User: The target is a DUF2555 domain-containing protein from Cyanophyceae, possibly just one domain of it: MSTLNDVSQESVLAMTRESVAELAKRLEQDAYDSAFDGLKDWHLLRAIAFQRPELVQNYTYLLDNEPFDEE

The starting minibinder has 91 residues: SLRRQIRRYERERKRLYKTLLRRAPPLAQAYDQAVREGMNFDQQMALLKKAMAAAGAEKMSRKRQKRLSRMFLQANQLKSQIESLEAKLNQ

Predicted starting complex, target first:
């Protein structure tokens, strides 16, 4: 369904400083049930960084991928 | 500038793709398919889950699954942003 391709854009426009803080808290806690369950939140934070970087300037550390353990 | 920004994003996108190809070839193949078919986020997630299974996700740590999954989505996101910036540059 095409609405999911546009969801992050609509979600980005609806974000506030408070909802970004809540999103960042969820990502920081990383309490998701599976590796896939947090991807939507992370994807949204990255989308905000592209379109409205001022909302996420204090959360850019959450956008970095961690290095691999086995390296 | 738009051109500098495009170059920066392309460099990172290529770096991510090379890592996927080295660490999890099915994800690199999935990325190529997603780009070729112009997949939206929901389609990318479905393809990612299949590609992760093909890459042996059941034998991976949760942290490794998270990193590889994020690389796949990040590469797709960068590709989309590059295309958007290229469209602006050509106006």
């Amino acid at each position: 369904m095409s609405t999911l391709n546009d969801v992050s854009q609509e979600s980005v426009l609806a974000m506030t400083r408070e909802s970004v803080a809540e999103l960042a808290k969820r990502l920081e806690q990383d309490a998701y049930d599976s590796a896939f369950d947090g991807l939507k939140d992370w994807h949204l934070l990255r989308a905000i960084a592209f379109q409205r970087p001022e909302l996420v300037q204090n959360y850019t550390y959450l956008l970095d991928n961690e290095p691999f353990d086995e390296e | 500038s738009l051109r500098r920004q495009i170059r920066r994003y392309e460099r990172e996108r290529k770096r991510l793709y090379k890592t996927l190809l080295r660490r999890a070839p099915p994800l690199a193949q999935a990325y190529d398919q997603a780009v070729r078919e112009g997949m939206n986020f929901d389609q990318q997630m479905a393809l990612l889950k299949k590609a992760m299974a093909a890459a042996g996700a059941e034998k991976m740590s949760r942290k490794r699954q998270k990193r590889l999954s994020r690389m796949f989505l990040q590469a797709n996101q960068l590709k989309s942003q590059i295309e958007s910036l290229e469209a602006k540059l050509n106006q």

Where do they meet?

Model: The binder's fourth helix runs along the target's Leu39, Trp42, His43, Arg46 and Phe50, while its third helix covers the target's Phe36, Leu39, Lys40 and His43. Basic binder residues face the target's Asp30 and its acidic tail around Phe68. All structures and binding effects here come from prediction, so they are plausible estimates and not measurements.

User: Each step edits the parent sequence, meaning the best binder so far. What does p.Phe41Leu/p.Gln77Ile do?

Model: Predicted affinity holds steady, so the parent stays. In the third helix, Leu41 keeps the target's His43 but lets go of Lys40. In the fourth, Ile77 gives up glutamine's hydrogen bonds yet still rests against the target's His43, Arg46 and Phe50. Nonpolar contact may be enough there.

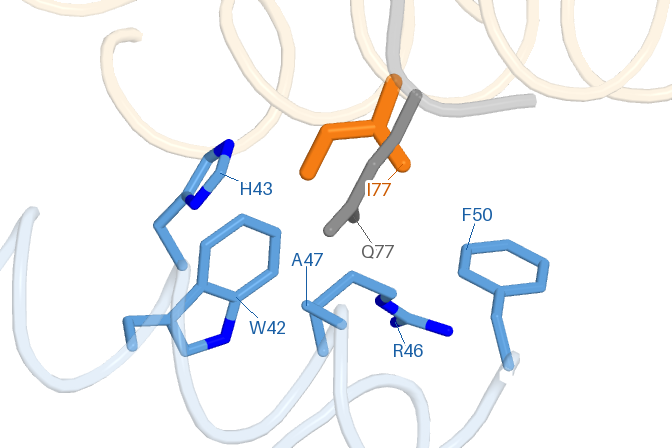
The p.Gln77Ile edit near the target's His43, Arg46 and Phe50, with the old side chain gray, the new one orange and target residues blue. Throughout, dashed lines are the polar contacts of just the one model drawn; only those that persist from model to model count as bonds in the text.

User: And p.Lys63Met?

Model: It ties with the parent in silico and is not kept. Lys63, early in the binder's fourth helix, only grazes the target's Glu66, and methionine finds no lasting partner. The charge seems to contribute little.

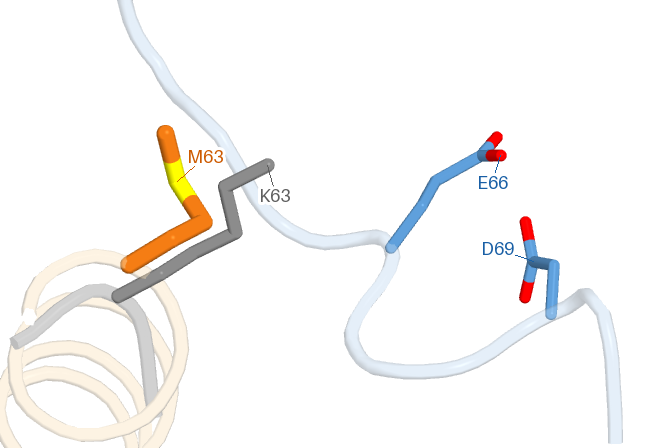
The p.Lys63Met edit with the target's Glu66 and Asp69.

User: What about p.Phe41Asn/p.Arg67Leu?

Model: Predicted affinity falls sharply, and the binder shifts position. Its Arg67 forms salt bridges with the target's Glu66 and Asp69 and hydrogen bonds to the tail, whereas leucine retains only the contact with Phe68. Meanwhile, Asn41 hardly reaches the target's His43. Either loss could matter, and the pair is discarded.

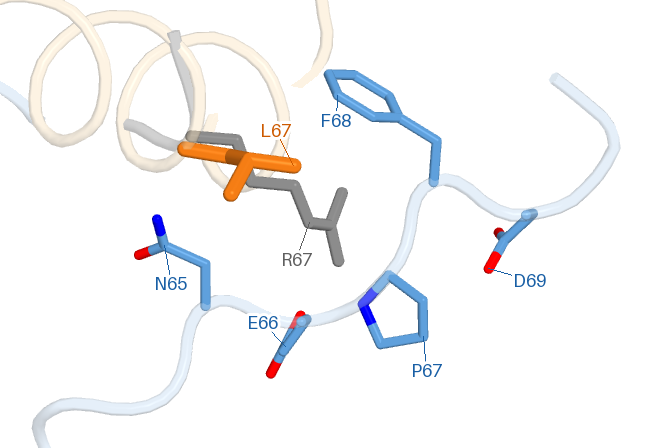
The p.Arg67Leu edit beside target residues Asn65 to Asp69.

User: How does p.Ser69Ile/p.Arg70Leu fare?

Model: It underperforms in silico and is dropped. Both edits sit in the middle of the fourth helix. Ile69 extends serine's contact with the target's Leu39 to Ala35 and Phe36, while Leu70 keeps the target's Trp42 but loses Asn65. The binder moves, and its Arg67 loses a backbone hydrogen bond to that asparagine. The added grease may fit only by displacing the helix.

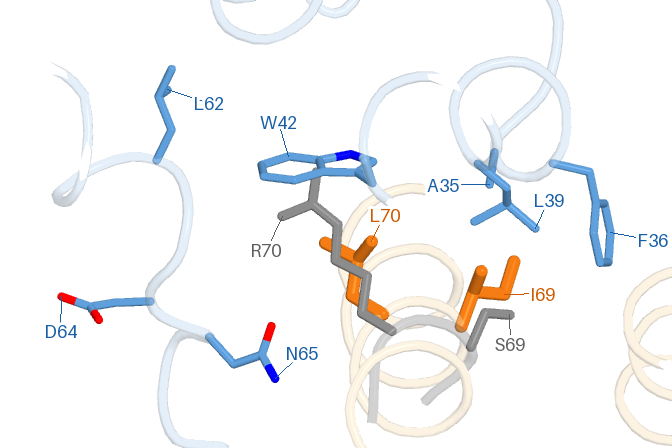
The p.Ser69Ile/p.Arg70Leu edits among the target's Phe36, Leu39, Trp42 and Asn65.

User: And p.Phe41Asn alone?

Model: Predicted affinity falls, so Phe41 stays. Its ring lies against the target's Lys40 and His43, while asparagine touches Asp6 and His43. Since leucine is tolerated in an earlier pair, this spot probably prefers a sizeable nonpolar group. The drop is smaller than with p.Arg67Leu included, suggesting that losing the arginine carries its own cost.

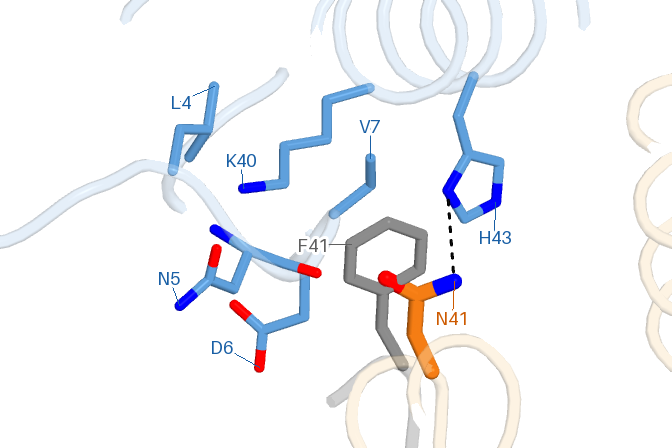
The p.Phe41Asn edit near the target's Asp6, Lys40 and His43.

User: What happens with p.Gln74Glu?

Model: Predicted affinity is essentially unchanged, and so is the parent. Like glutamine, the binder's Glu74 lies against the target's Trp42 and Arg46, and it adds a salt bridge to Arg46 and a hydrogen bond to Asn65. The cost of pulling a charge out of water may cancel those gains.

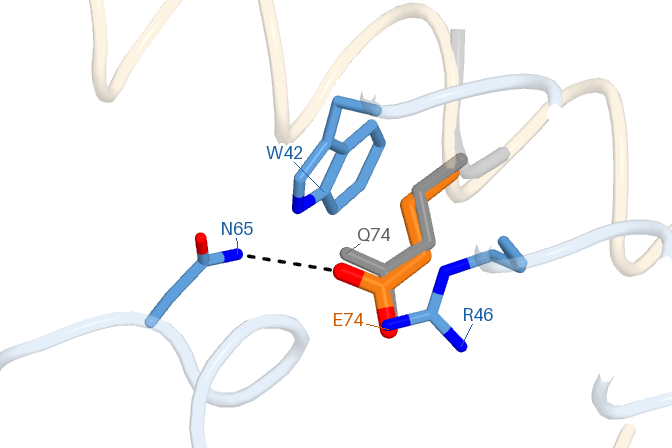
The p.Gln74Glu edit with the target's Trp42, Arg46 and Asn65.

User: And p.Arg62Lys?

Model: The two are level in silico, so arginine remains. At the start of the fourth helix, Arg62 hydrogen bonds to the backbone of the target's Tyr32 and touches Ser34. Lysine bonds to the backbone of Asp33 instead, so this target loop appears to accept either donor.

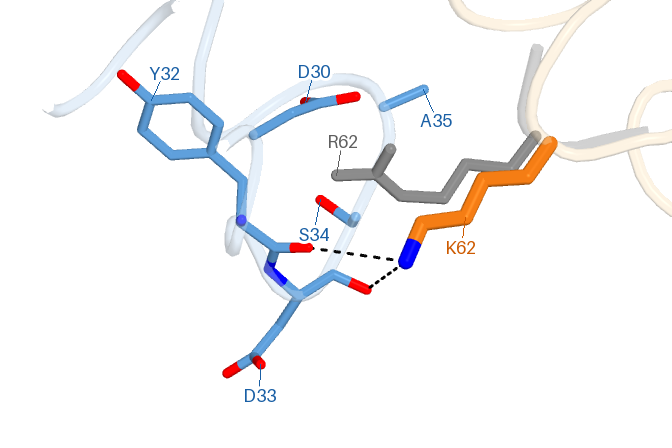
The p.Arg62Lys edit beside the target's Tyr32, Asp33 and Ser34.

User: What does p.Gln77Asn/p.Gln81Trp give?

Model: A fall in predicted affinity, so it is set aside. The shorter Asn77 hydrogen bonds to the target's His43 but no longer reaches Arg46 or Phe50. One turn along, Trp81 meets the target's Phe50, as glutamine already does. Lost reach at 77 is a plausible cause, though the bulky tryptophan could also be responsible.

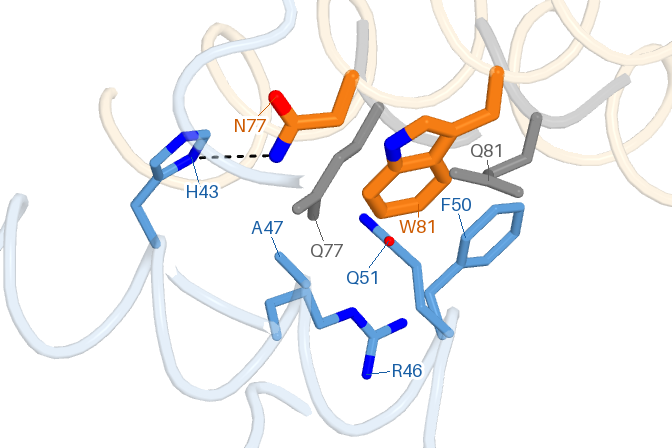
The p.Gln77Asn/p.Gln81Trp edits near the target's His43, Arg46 and Phe50.

User: How about p.Lys63Leu?

Model: Predicted affinity stays put, and the edit is not adopted. Leucine loses lysine's faint brush with the target's Glu66 and, like methionine, gains nothing in return.

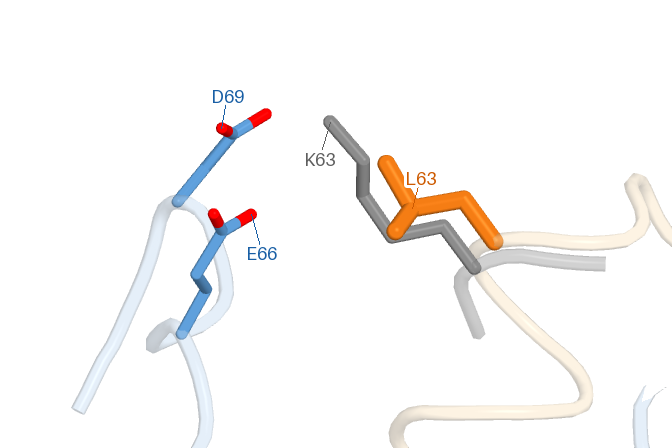
The p.Lys63Leu edit with the target's Glu66 and Asp69.

User: And p.Met52Arg/p.Ser69Asp?

Model: This pair underperforms badly in silico and is rejected. Arg52, in the third helix, still meets the target's Phe36, and Asp69 still meets its Leu39, but both now press a charge against a hydrophobic side chain. That is a likely penalty, although neither edit can be blamed alone. The binder's Arg62 also loses its hydrogen bond to the target's Tyr32 backbone.

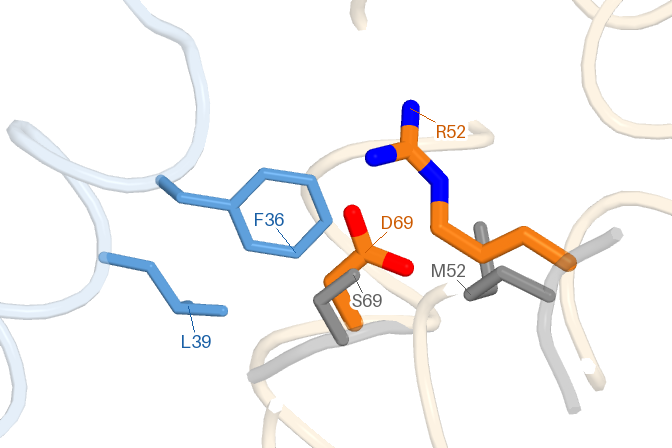
The p.Met52Arg/p.Ser69Asp edits against the target's Phe36 and Leu39.

User: What about p.Lys63Tyr?

Model: There is no real change in predicted affinity, and Lys63 stays. The ring makes no consistent target contact, and the binder's Arg67 loses its salt bridge to the target's Glu66 without evident cost. Position 63 looks peripheral.

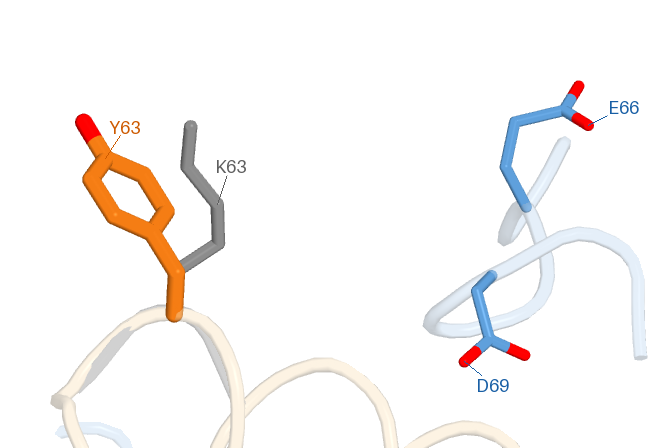
The p.Lys63Tyr edit with the target's Glu66 and Asp69.

User: And p.Phe41His/p.Arg70Leu?

Model: Predicted affinity falls steeply, so the parent stands. His41 leaves the target's Lys40 and His43 for Asp6. Leu70 trades the target's Asn65 for Leu39, His43 and Arg46 while keeping Trp42, but the binder shifts and its Lys66 loses the salt bridge to the target's Asp30. Both variants carrying Leu70 move, hinting that arginine helps hold the helix in register.

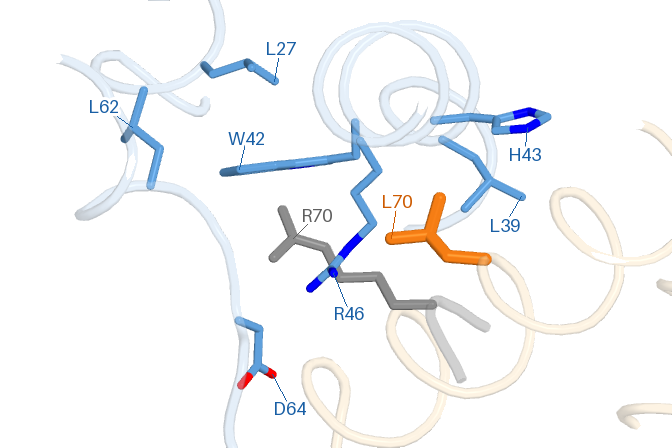
The p.Arg70Leu edit near the target's Leu39, Trp42, His43 and Arg46.

User: What does p.Leu73Ile do?

Model: It outperforms the parent in silico and becomes the new parent sequence. In the middle of the fourth helix, leucine touches the target's Leu39, while isoleucine reaches both Leu39 and His43. The binder's Ser69 also picks up the target's Phe36. Branching closer to the backbone seems to fit this surface more snugly.

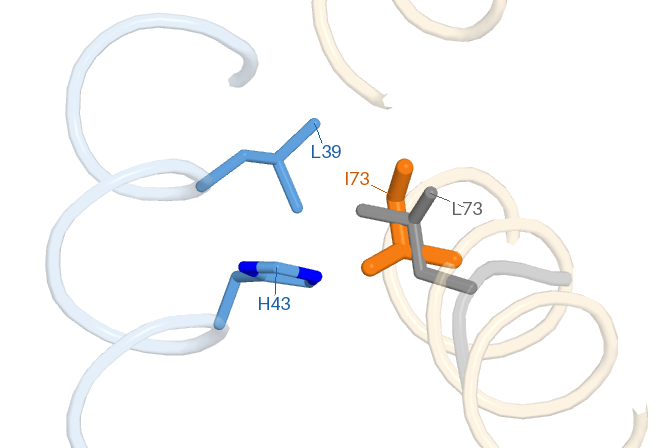
The p.Leu73Ile edit against the target's Leu39 and His43.

User: How does p.Gln74Glu fare on this parent?

Model: Here predicted affinity falls, and the edit is left out. Glu74 again keeps the target's Trp42 and forms a salt bridge with Arg46, this time without the hydrogen bond to Asn65. That absence might tip the balance, but the contacts give no firm explanation.

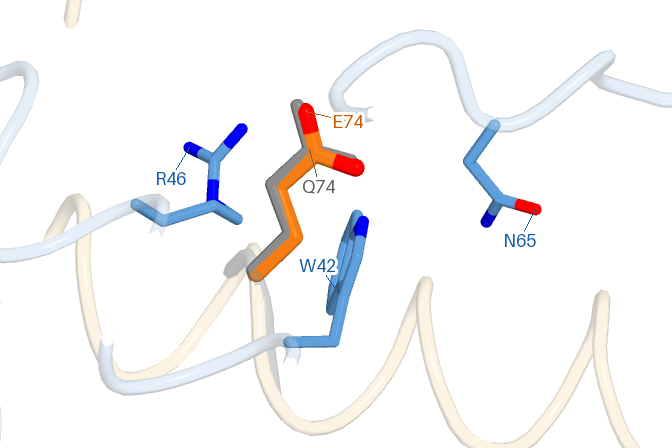
The p.Gln74Glu edit on the Ile73 parent, with the target's Trp42, Arg46 and Asn65.

User: And p.Arg23Phe?

Model: It matches the parent in silico and is not carried forward. In this parent, Arg23 of the first helix leans on the target's Phe68 and pairs with Asp69. Phenylalanine keeps only the Phe68 contact, so the salt bridge seems dispensable, or the ring makes up for it.

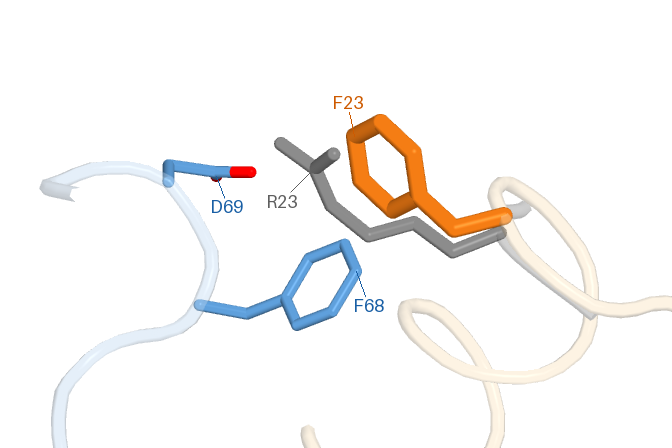
The p.Arg23Phe edit beside the target's Phe68 and Asp69.

User: What about p.Asn40Gln/p.Ile73Ala?

Model: The pair underperforms in silico, so Ile73 is retained. Binder position 40, in a loop, only skims the target's N-terminal stretch with either amide. Ala73 keeps the target's Leu39 but cannot reach His43. Lost bulk at 73 is the likelier cause, though it is not tested separately.

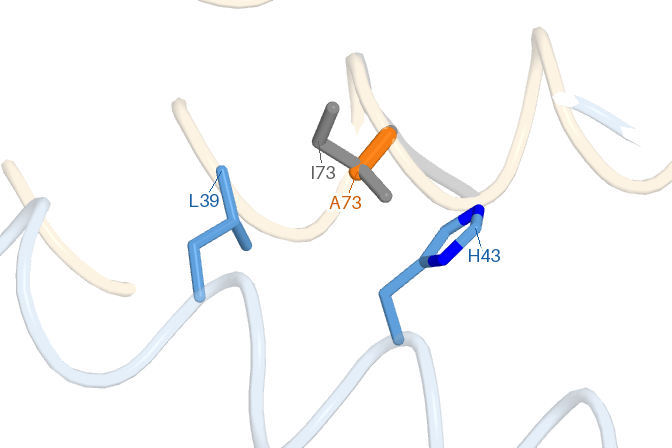
The p.Ile73Ala edit with the target's Leu39 and His43.

User: And p.Gln74Glu/p.Ser84Tyr?

Model: Predicted affinity rises, and both edits enter the parent sequence. Glu74 again adds the salt bridge to the target's Arg46. Late in the fourth helix, Ser84 grazes the target's Leu4, while tyrosine has no stable target contact. Because Glu74 alone underperforms on the same parent, Tyr84 appears to make the difference, at least in this pairing. The contacts do not explain how.

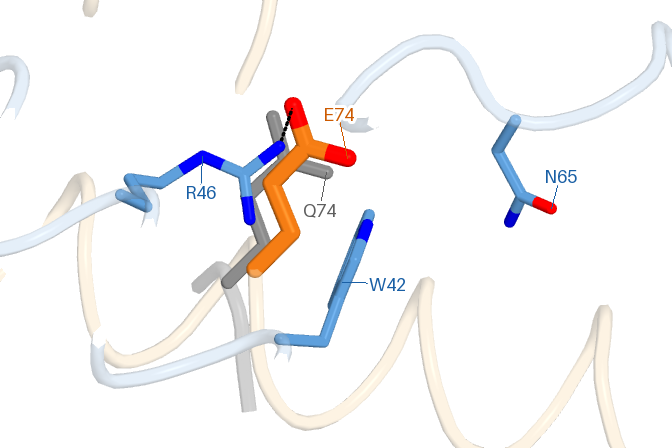
The p.Gln74Glu edit from this pair, with the target's Trp42, Arg46 and Asn65.

User: What does p.Arg64Phe/p.Gln77Glu do?

Model: Predicted affinity falls a long way, and neither edit is kept. Phe64 preserves arginine's contact with the target's Phe68 and adds Glu71, but removes a positive charge beside the acidic tail. Glu77 forms a salt bridge with the target's Arg46 and touches Thr3 and Leu4, yet no longer nestles against His43 and Arg46. The binder's Tyr9 also loses the target's Phe50. Crowding Glu77 next to Glu74 may be unfavorable, but the edits are not separated.

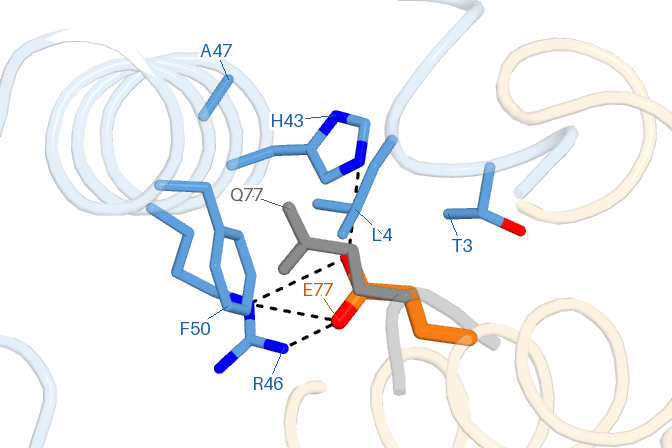
The p.Gln77Glu edit near the target's Thr3, Leu4, His43 and Arg46.

User: Which design is best overall, and what does this target want?

Model: The best carries p.Leu73Ile/p.Gln74Glu/p.Ser84Tyr. It far outperforms the start in silico, with a confidently predicted interface: SLRRQIRRYERERKRLYKTLLRRAPPLAQAYDQAVREGMNFDQQMALLKKAMAAAGAEKMSRKRQKRLSRMFIEANQLKSQIEYLEAKLNQ

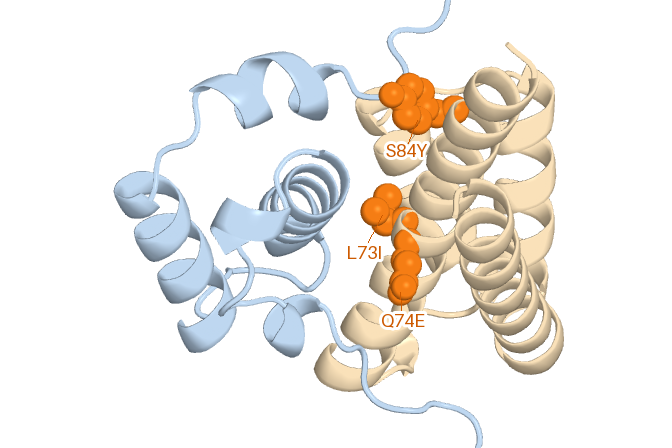
The final complex, with the target pale blue, the binder pale orange and side chains that differ from the start as orange spheres.

The predictions favor uncharged cover for the target's Phe36 and Leu39, supplied by the binder's Met45, Leu48, Met52 and small Ser69. By the target's His43, they favor isoleucine at binder position 73, a sizeable nonpolar residue at 41, and glutamine or possibly isoleucine at 77. The binder's Tyr9 and Gln81 cover the target's Phe50.

Toward the target's acidic loops, the predictions favor keeping the binder's basic residues, especially Arg67 and probably Arg70. Binder position 63 is permissive, 62 accepts lysine, and 23 accepts phenylalanine. Glu74 is favored only together with Tyr84.

They argue against asparagine at binder position 41 and, on evidence from paired edits, against charges facing the hydrophobic patch, leucine at 67 or 70, and shorter side chains at 73 or 77. An extra salt bridge to the target's Arg46 does not by itself raise predicted affinity.